Designing an antibody Fv against large ribosomal subunit protein eL24

The target is large ribosomal subunit protein eL24: MPRSHQCSFCGEEVPPGTGIMYVKSDGSTLWFCSSKCRKNALKLRRDARKLKWTKYYQKEERAKI

The starting Fv, numbered sequentially along each chain: VH: EVQLVQSGAEVKKPGASVKVSCKASGYTDTSSYTHWVRQAPGQGLEWIGGINPGSGTTKYRRKFQGRVTMTADTSTSTVYMELSSLRSEDTAVYYCTRHSEEHPGDPLAYWGQGTLVTVSS VL: DVQVTQSPSSLSASVGDRVTITCRSSQSNDIFKFLDFVSWYLHKPGKAPQLLIYGSSLRLSGVPDRFSGSGSGTDFTLTISSLQPEDFATYYCLQGFDYPLTFGQGTKVEIK

A model of the two together, with the target as the first chain:
Amino acid sequence: MPRSHQCSFCGEEVPPGTGIMYVKSDGSTLWFCSSKCRKNALKLRRDARKLKWTKYYQKEERAKI
Amino acid sequence: EVQLVQSGAEVKKPGASVKVSCKASGYTDTSSYTHWVRQAPGQGLEWIGGINPGSGTTKYRRKFQGRVTMTADTSTSTVYMELSSLRSEDTAVYYCTRHSEEHPGDPLAYWGQGTLVTVSS
Amino acid sequence: DVQVTQSPSSLSASVGDRVTITCRSSQSNDIFKFLDFVSWYLHKPGKAPQLLIYGSSLRLSGVPDRFSGSGSGTDFTLTISSLQPEDFATYYCLQGFDYPLTFGQGTKVEIK
Repeated sequence: MPRSHQCSFCGEEVPPGTGIMYVKSDGSTLWFCSSKCRKNALKLRRDARKLKWTKYYQKEERAKI
Repeated sequence: EVQLVQSGAEVKKPGASVKVSCKASGYTDTSSYTHWVRQAPGQGLEWIGGINPGSGTTKYRRKFQGRVTMTADTSTSTVYMELSSLRSEDTAVYYCTRHSEEHPGDPLAYWGQGTLVTVSS
Repeated sequence: DVQVTQSPSSLSASVGDRVTITCRSSQSNDIFKFLDFVSWYLHKPGKAPQLLIYGSSLRLSGVPDRFSGSGSGTDFTLTISSLQPEDFATYYCLQGFDYPLTFGQGTKVEIK
């Protein structure tokens, strides 16, 4: 059965057979829909809640309500 | 370089109010919260609340809701914390602090010098 | 609310000792698993707290390399590899992902 994943950075769906998987040192996995999201997460370590183009965007809030 | 300068020490009686100011310089970002953190004698650091100076949005720790009010004056780059119905256990050094948006994980990189508030009869 | 437990509450150490302080949060940030909102502070009486470590493991510019942070999820560690005289202070971790922001109760590092 195909498995879709949620992008670990922007929250968008990662269709089966697409995207980028990254395995952390503790064995857990991250999925990214694009190299842009992987770079924002792993290289730049940005907070997705501050970026308007992500599903996590919070105009005035760092944490969800 | 960002500097936060606070108003001077205060001595108050129980039941009174205190208003502490925190003036920022060298920093123009109004989207970052200014937080207030206190330390009572022999105790650890305690977050009181924070304010977004641009929007005026506030977040307060539950135990202070109803007693604390935070306001901002963007024309002077100053935020204020007012604590009412003072008790002896409110004796503490009060710090203002701000996030560094340049650093991942939203650390509190900028701190005021602290304001001692003493509540005694 | 996220609870943050720091261990030990105090310790005695000599100059040159390796010191390890731990911080445990009651919840992890399961949304952004690539970024920990944990930071470490040094606090001396009469002075403002000083940021040492951000993002659980990143050293602020100007902080000596004897300070290091590690950990992820719920368990975090600050290590001082070779304690210096100026390092006798109280250390705090902070979880900064969710409101209320919560500090650990502190670890006092004393001479001897």

Every structure and binding outcome here comes from prediction, not measurement.

The first trial is heavy Y33R/S55M with light G96P, made in a starting design with no reliable pose and hence no known contacts. Is this variant a stronger binder? No, it is predicted to be weaker. It cannot be placed reliably either, so contacts offer no explanation. The start remains the incumbent, the best design so far.

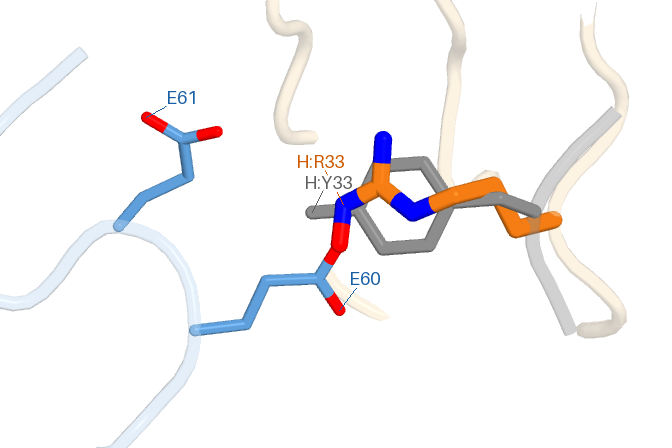
Heavy Y33R near target E60 and E61, with the old binder overlaid on the new pose, the old side chain gray, the new orange and target residues blue. Dashes in these pictures mark polar contacts in a single prediction; the discussion ignores those that don't recur across predictions.

Light F34D/L101I replaces two hydrophobic residues, in CDR-L1 and CDR-L3, whose partners are likewise unknown. Is it better, worse or a tie? Worse, by prediction. Again no dependable pose emerges to suggest why, and both changes are discarded.

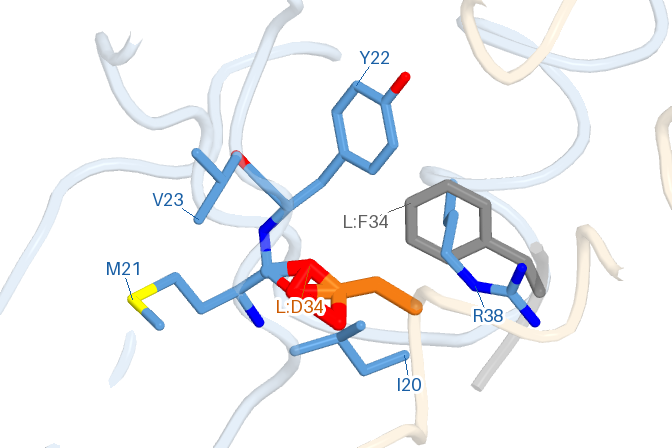
Light F34D with target I20, M21, Y22, V23 and R38, the old binder overlaid on the new pose.

Heavy S55K with light F34Y adds a charge to CDR-H2 and a hydroxyl to CDR-L1 of the still unplaced binder. How does this affect recognition of the target? Predicted recognition improves, and a pose emerges. Light Y34 rests against target F9 and A41 and hydrogen bonds to the backbone of R46 and A48, while heavy K55 only grazes target E61. Tyrosine plausibly suits a site offering both nonpolar surface and backbone partners, though the trial does not separate the two changes. Both are carried forward.

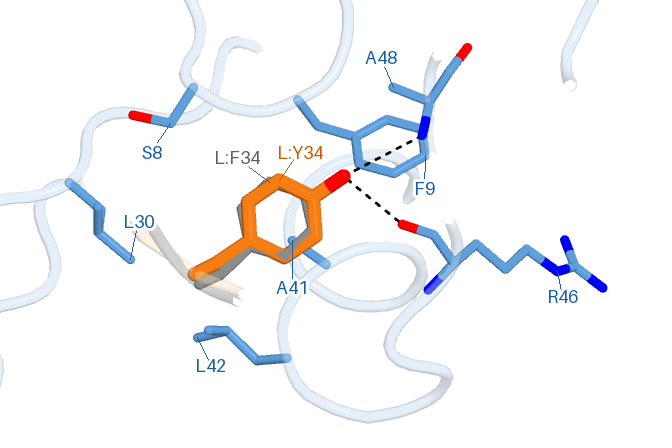
Light F34Y among target S8, F9, L30, A41, L42, R46 and A48.

Heavy D106, in CDR-H3, forms a salt bridge with target K50 but lies near the like charge of target D47. Would ordering heavy D106W give a better binder than the incumbent? No, a far worse one is predicted, with no reliable pose. The salt bridge may be worth more than the repulsion costs, or the bulky indole may not fit. The aspartate stays.

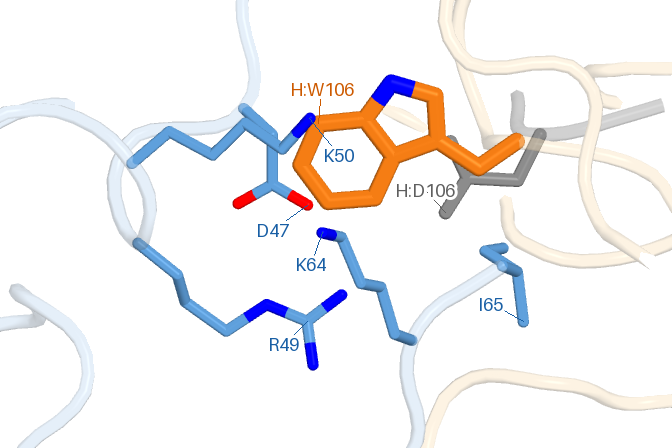
Heavy D106W with target D47, R49, K50, K64 and I65.

Light Y34F/F37V/Y99F alters the tyrosine that bonds to the target backbone, a phenylalanine lying against target D47, and a tyrosine brushing target E61. Would dropping it from the panel mean missing a better binder? No, drop it; predicted binding falls sharply and the pose becomes uncertain. Losing the light Y34 hydroxyl is a reasonable suspect, but either other change could contribute.

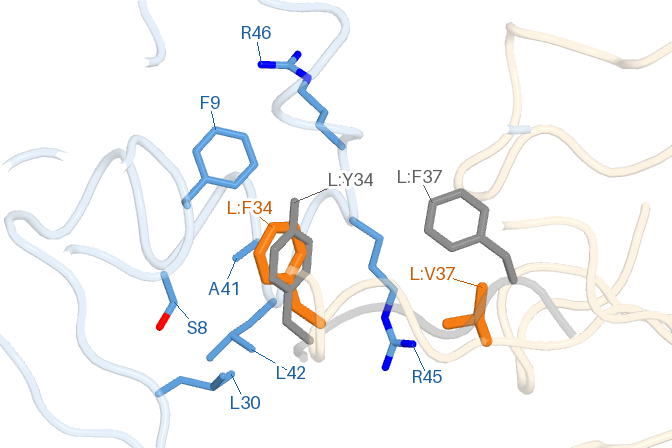
Light Y34F/F37V with target S8, F9, L30, A41, L42, R45 and R46.

Heavy D106A with light L35D/D98S removes the bridge to target K50, puts an acid where leucine meets target R45, and replaces an aspartate that has no steady partner. Is it worth synthesizing for tighter binding? No, it is expected to bind far worse. No trustworthy pose remains. Lost charge pairing and lost packing could each be responsible, and the incumbent stands.

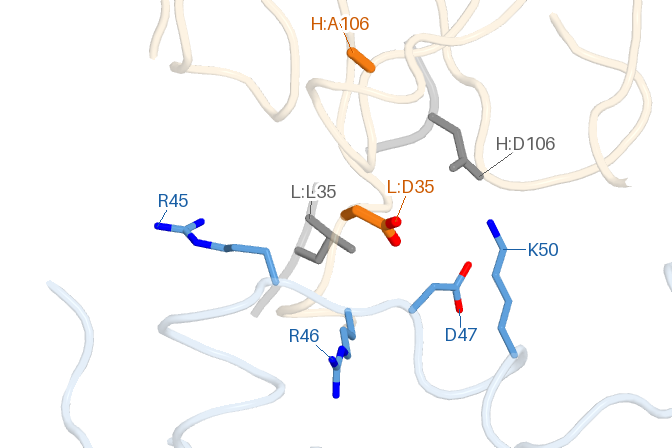
Light L35D and heavy D106A overlaid on the earlier pose, with target R45, R46, D47 and K50.

Heavy D106K reverses the charge that sits near target D47 and pairs with target K50. Is this variant a stronger binder? No, it is predicted to be far weaker and cannot be placed with confidence. Lysine might attract D47, but it would repel K50. Variants with tryptophan, alanine and lysine here have all fared badly, suggesting that the retained aspartate itself matters.

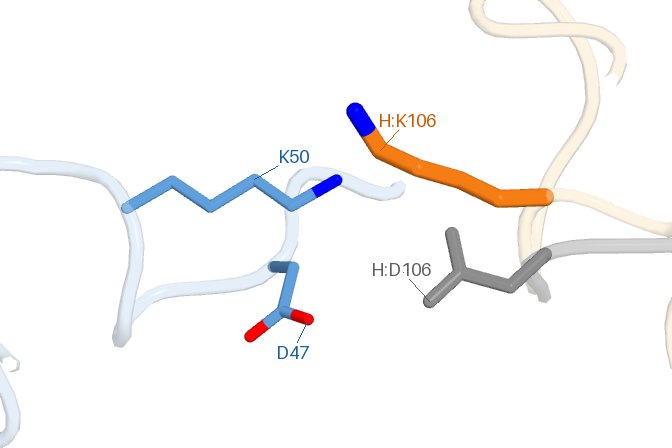
Heavy D106K overlaid on the earlier pose, with target D47 and K50.

Heavy S32M lengthens a CDR-H1 residue that has no lasting target contact. Better, worse or a tie? Better, in the model. The methionine lies along target R62, and the pose shifts. Heavy K55 gains a salt bridge to target E60, and heavy E101 and G105 gain backbone hydrogen bonds to target K50 and D47 respectively, while light I31 leaves target Y56. The benefit probably reflects both the longer reach and this resettling. Heavy M32 joins the incumbent.

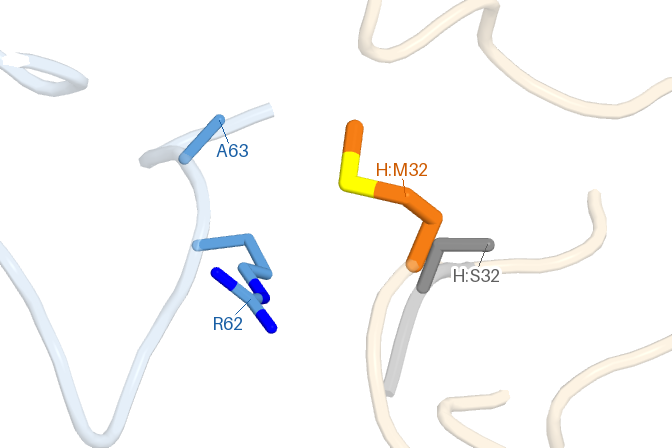
Heavy S32M with target R62 and A63, the old binder overlaid on the new pose.

Heavy S31W with light F32W/S57W introduces three tryptophans. Heavy S31 skims target R62, light F32 sits against target R49 and Y56, and light S57 hydrogen bonds to target R45. What happens to recognition? It is predicted to suffer. Heavy W31 hardly reaches target A63, but light W32 contacts target S8, F9, D47, A48 and Y56, and light W57 meets target K24, L30 and L42. The pose moves, bringing heavy P104 onto the target but separating heavy M32, G105 and D106 from target R62, D47 and K50 respectively. The added packing apparently fails to repay those losses, and none of the changes is kept.

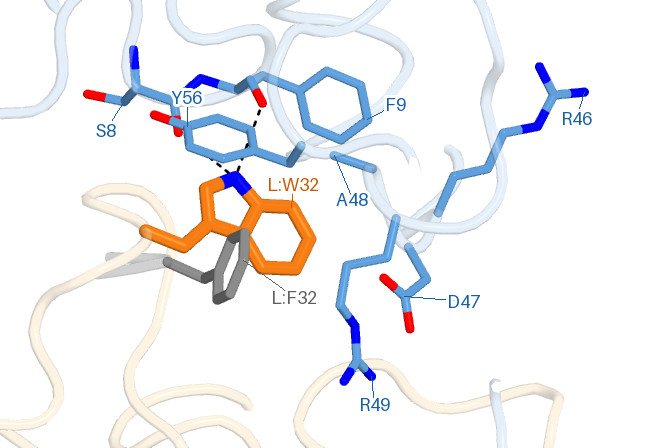
Light F32W with target S8, F9, R46, D47, A48, R49 and Y56.

In the incumbent, light F32 covers target R49 and Y56, light F97 lightly touches target K64 and I65, and light D98 now forms a salt bridge with K64. Would ordering light F32Q/F97V/D98P give a better binder? No, the prediction is a worse one. Light V97 packs against I65, but Q32 keeps only R49 and P98 has no steady partner. Giving up the Y56 contact and the salt bridge may explain the decline. The incumbent is unchanged.

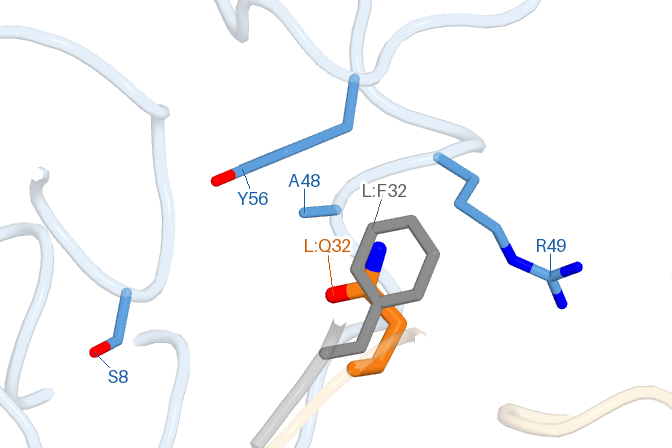
Light F32Q with target S8, A48, R49 and Y56.

Heavy H103N with light I31F/F32L replaces a histidine grazing target K50, an isoleucine now without a partner, and the ring on target R49 and Y56. Would leaving it out mean missing a better binder? Yes, keep it; modelled binding improves. Heavy N103 makes a backbone hydrogen bond to K50, and light F31 and L32 both pack against R49 and Y56, although light Y99 loses target K64. Two hydrophobic neighbors may cover the arginine's stem and the tyrosine ring better than one, but no change is tested alone. All three enter the incumbent.

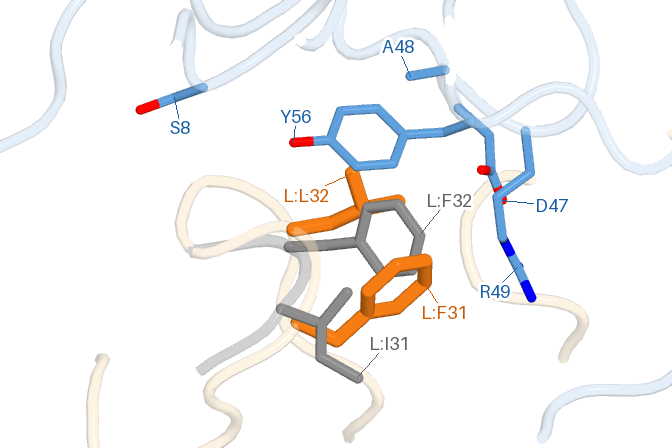
Light I31F/F32L with target S8, D47, A48, R49 and Y56.

Heavy N103D with light G55R alters residues that make backbone hydrogen bonds to target K50 and R45 respectively. Is it worth making if the goal is tighter binding? No, its predicted binding is far worse. Heavy D103 forms a salt bridge with K50, heavy P104 packs there too, and light R55 adds a bond to the R45 backbone. However, heavy D106 moves away from target D47 and loses a salt bridge it had with target R49, and light S72 loses its bond to target D26. An arginine beside target R45 and R46 may be repelled, or the added acid may disturb CDR-H3. Neither is kept.

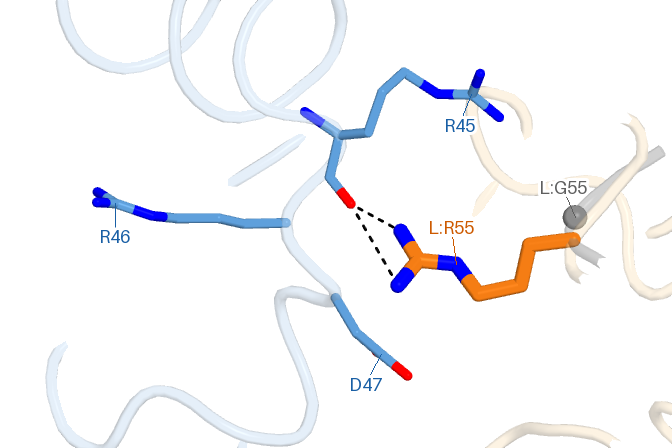
Light G55R with target R45, R46 and D47.

Light G55Q alone puts a neutral side chain on that CDR-L2 glycine, whose backbone bonds to target R45. Is this a stronger binder? No, it is computed to be weaker. Glutamine also adds a bond to the R45 backbone, but the pose shifts and light F37 comes off target R49. Since a neutral replacement also loses ground, the position may simply have little room. Glycine stays.

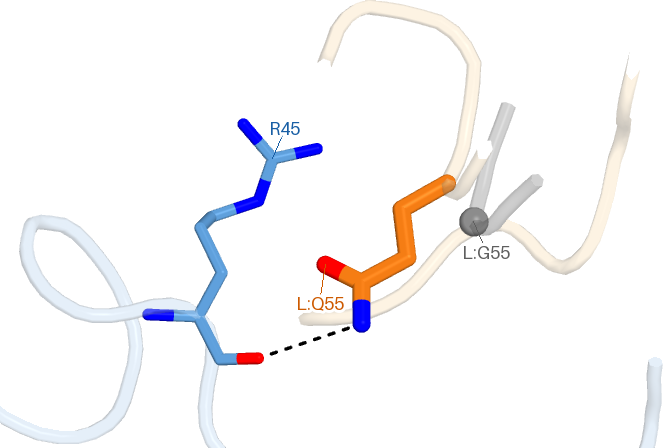
Light G55Q beside target R45.

Light F37D swaps the ring resting on target R49 for an acid. Better, worse or a tie? Far worse, according to the prediction. The aspartate scarcely reaches R49 and forms no salt bridge, and light Y99 loses its packing on target I65. This position seems to need a broad nonpolar face more than an opposite charge, so phenylalanine remains.

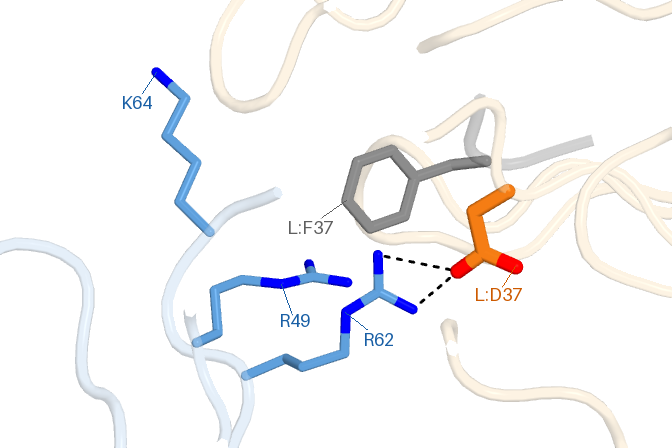
Light F37D with target R49, R62 and K64.

Heavy P104 skims target R45 and D47, and light L58 leans on R45. Light Y34 nestles among target S8, F9, L30 and A41 while bonding to the target backbone. How does heavy P104R with light Y34E/L58Q affect recognition? Predicted recognition suffers greatly, and the pose is no longer dependable. Removing the tyrosine is a likely cause, consistent with the earlier variants bearing aspartate or phenylalanine there, though each trial included other changes. The incumbent holds.

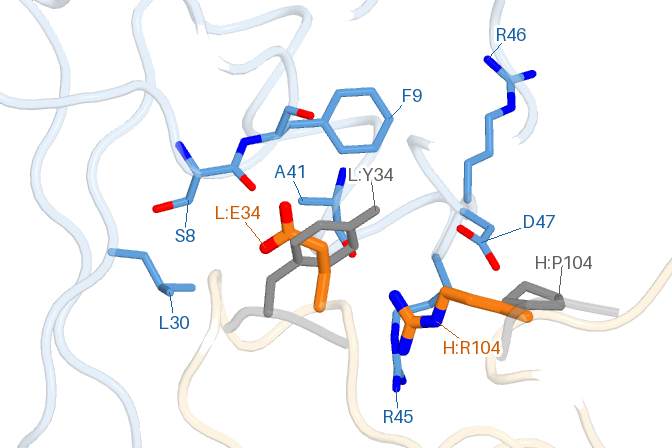
Light Y34E and heavy P104R overlaid on the earlier pose, with target S8, F9, L30, A41, R45, R46 and D47.

The best design overall carries heavy S32M/S55K/H103N and light I31F/F32L/F34Y. It is predicted to bind far better than the start, with moderate confidence in its interface.

Its sequence: VH: EVQLVQSGAEVKKPGASVKVSCKASGYTDTSMYTHWVRQAPGQGLEWIGGINPGKGTTKYRRKFQGRVTMTADTSTSTVYMELSSLRSEDTAVYYCTRHSEENPGDPLAYWGQGTLVTVSS VL: DVQVTQSPSSLSASVGDRVTITCRSSQSNDFLKYLDFVSWYLHKPGKAPQLLIYGSSLRLSGVPDRFSGSGSGTDFTLTISSLQPEDFATYYCLQGFDYPLTFGQGTKVEIK

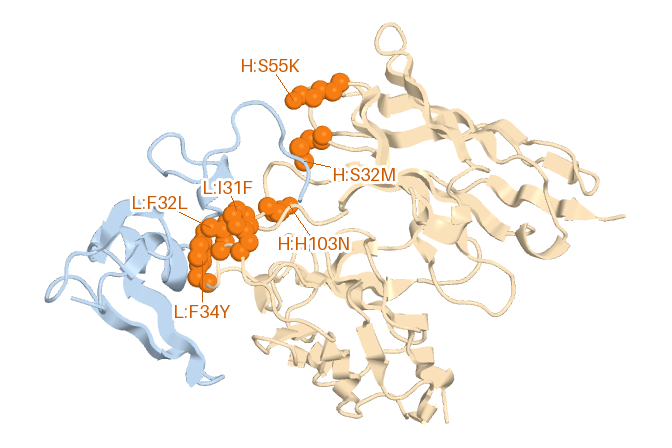
The final complex, with the target pale blue, the binder pale orange and side chains that differ from the start as orange spheres.

The predictions favor a binder that grips target R45 through K50 with CDR-L1, CDR-L2 and CDR-H3. In the light chain, they favor tyrosine at 34, combining packing near target F9 and A41 with bonds to the target backbone. They also favor hydrophobic residues at light 31 and 32 over target R49 and Y56, phenylalanine at light 37 against R49, and glycine at light 55 beside target R45. In the heavy chain, they favor aspartate at 106 to pair with target R49 and K50, supported by backbone hydrogen bonds from heavy 101, 103 and 105. Methionine at heavy 32 helps when introduced, although its contact with target R62 is not evident in the final interface.

They disfavor replacing heavy D106, putting acids in place of the light 34 and 37 rings, and adding long side chains at light 55. Extra bulk or a new salt bridge is no assurance of better predicted binding when established contacts are lost in exchange.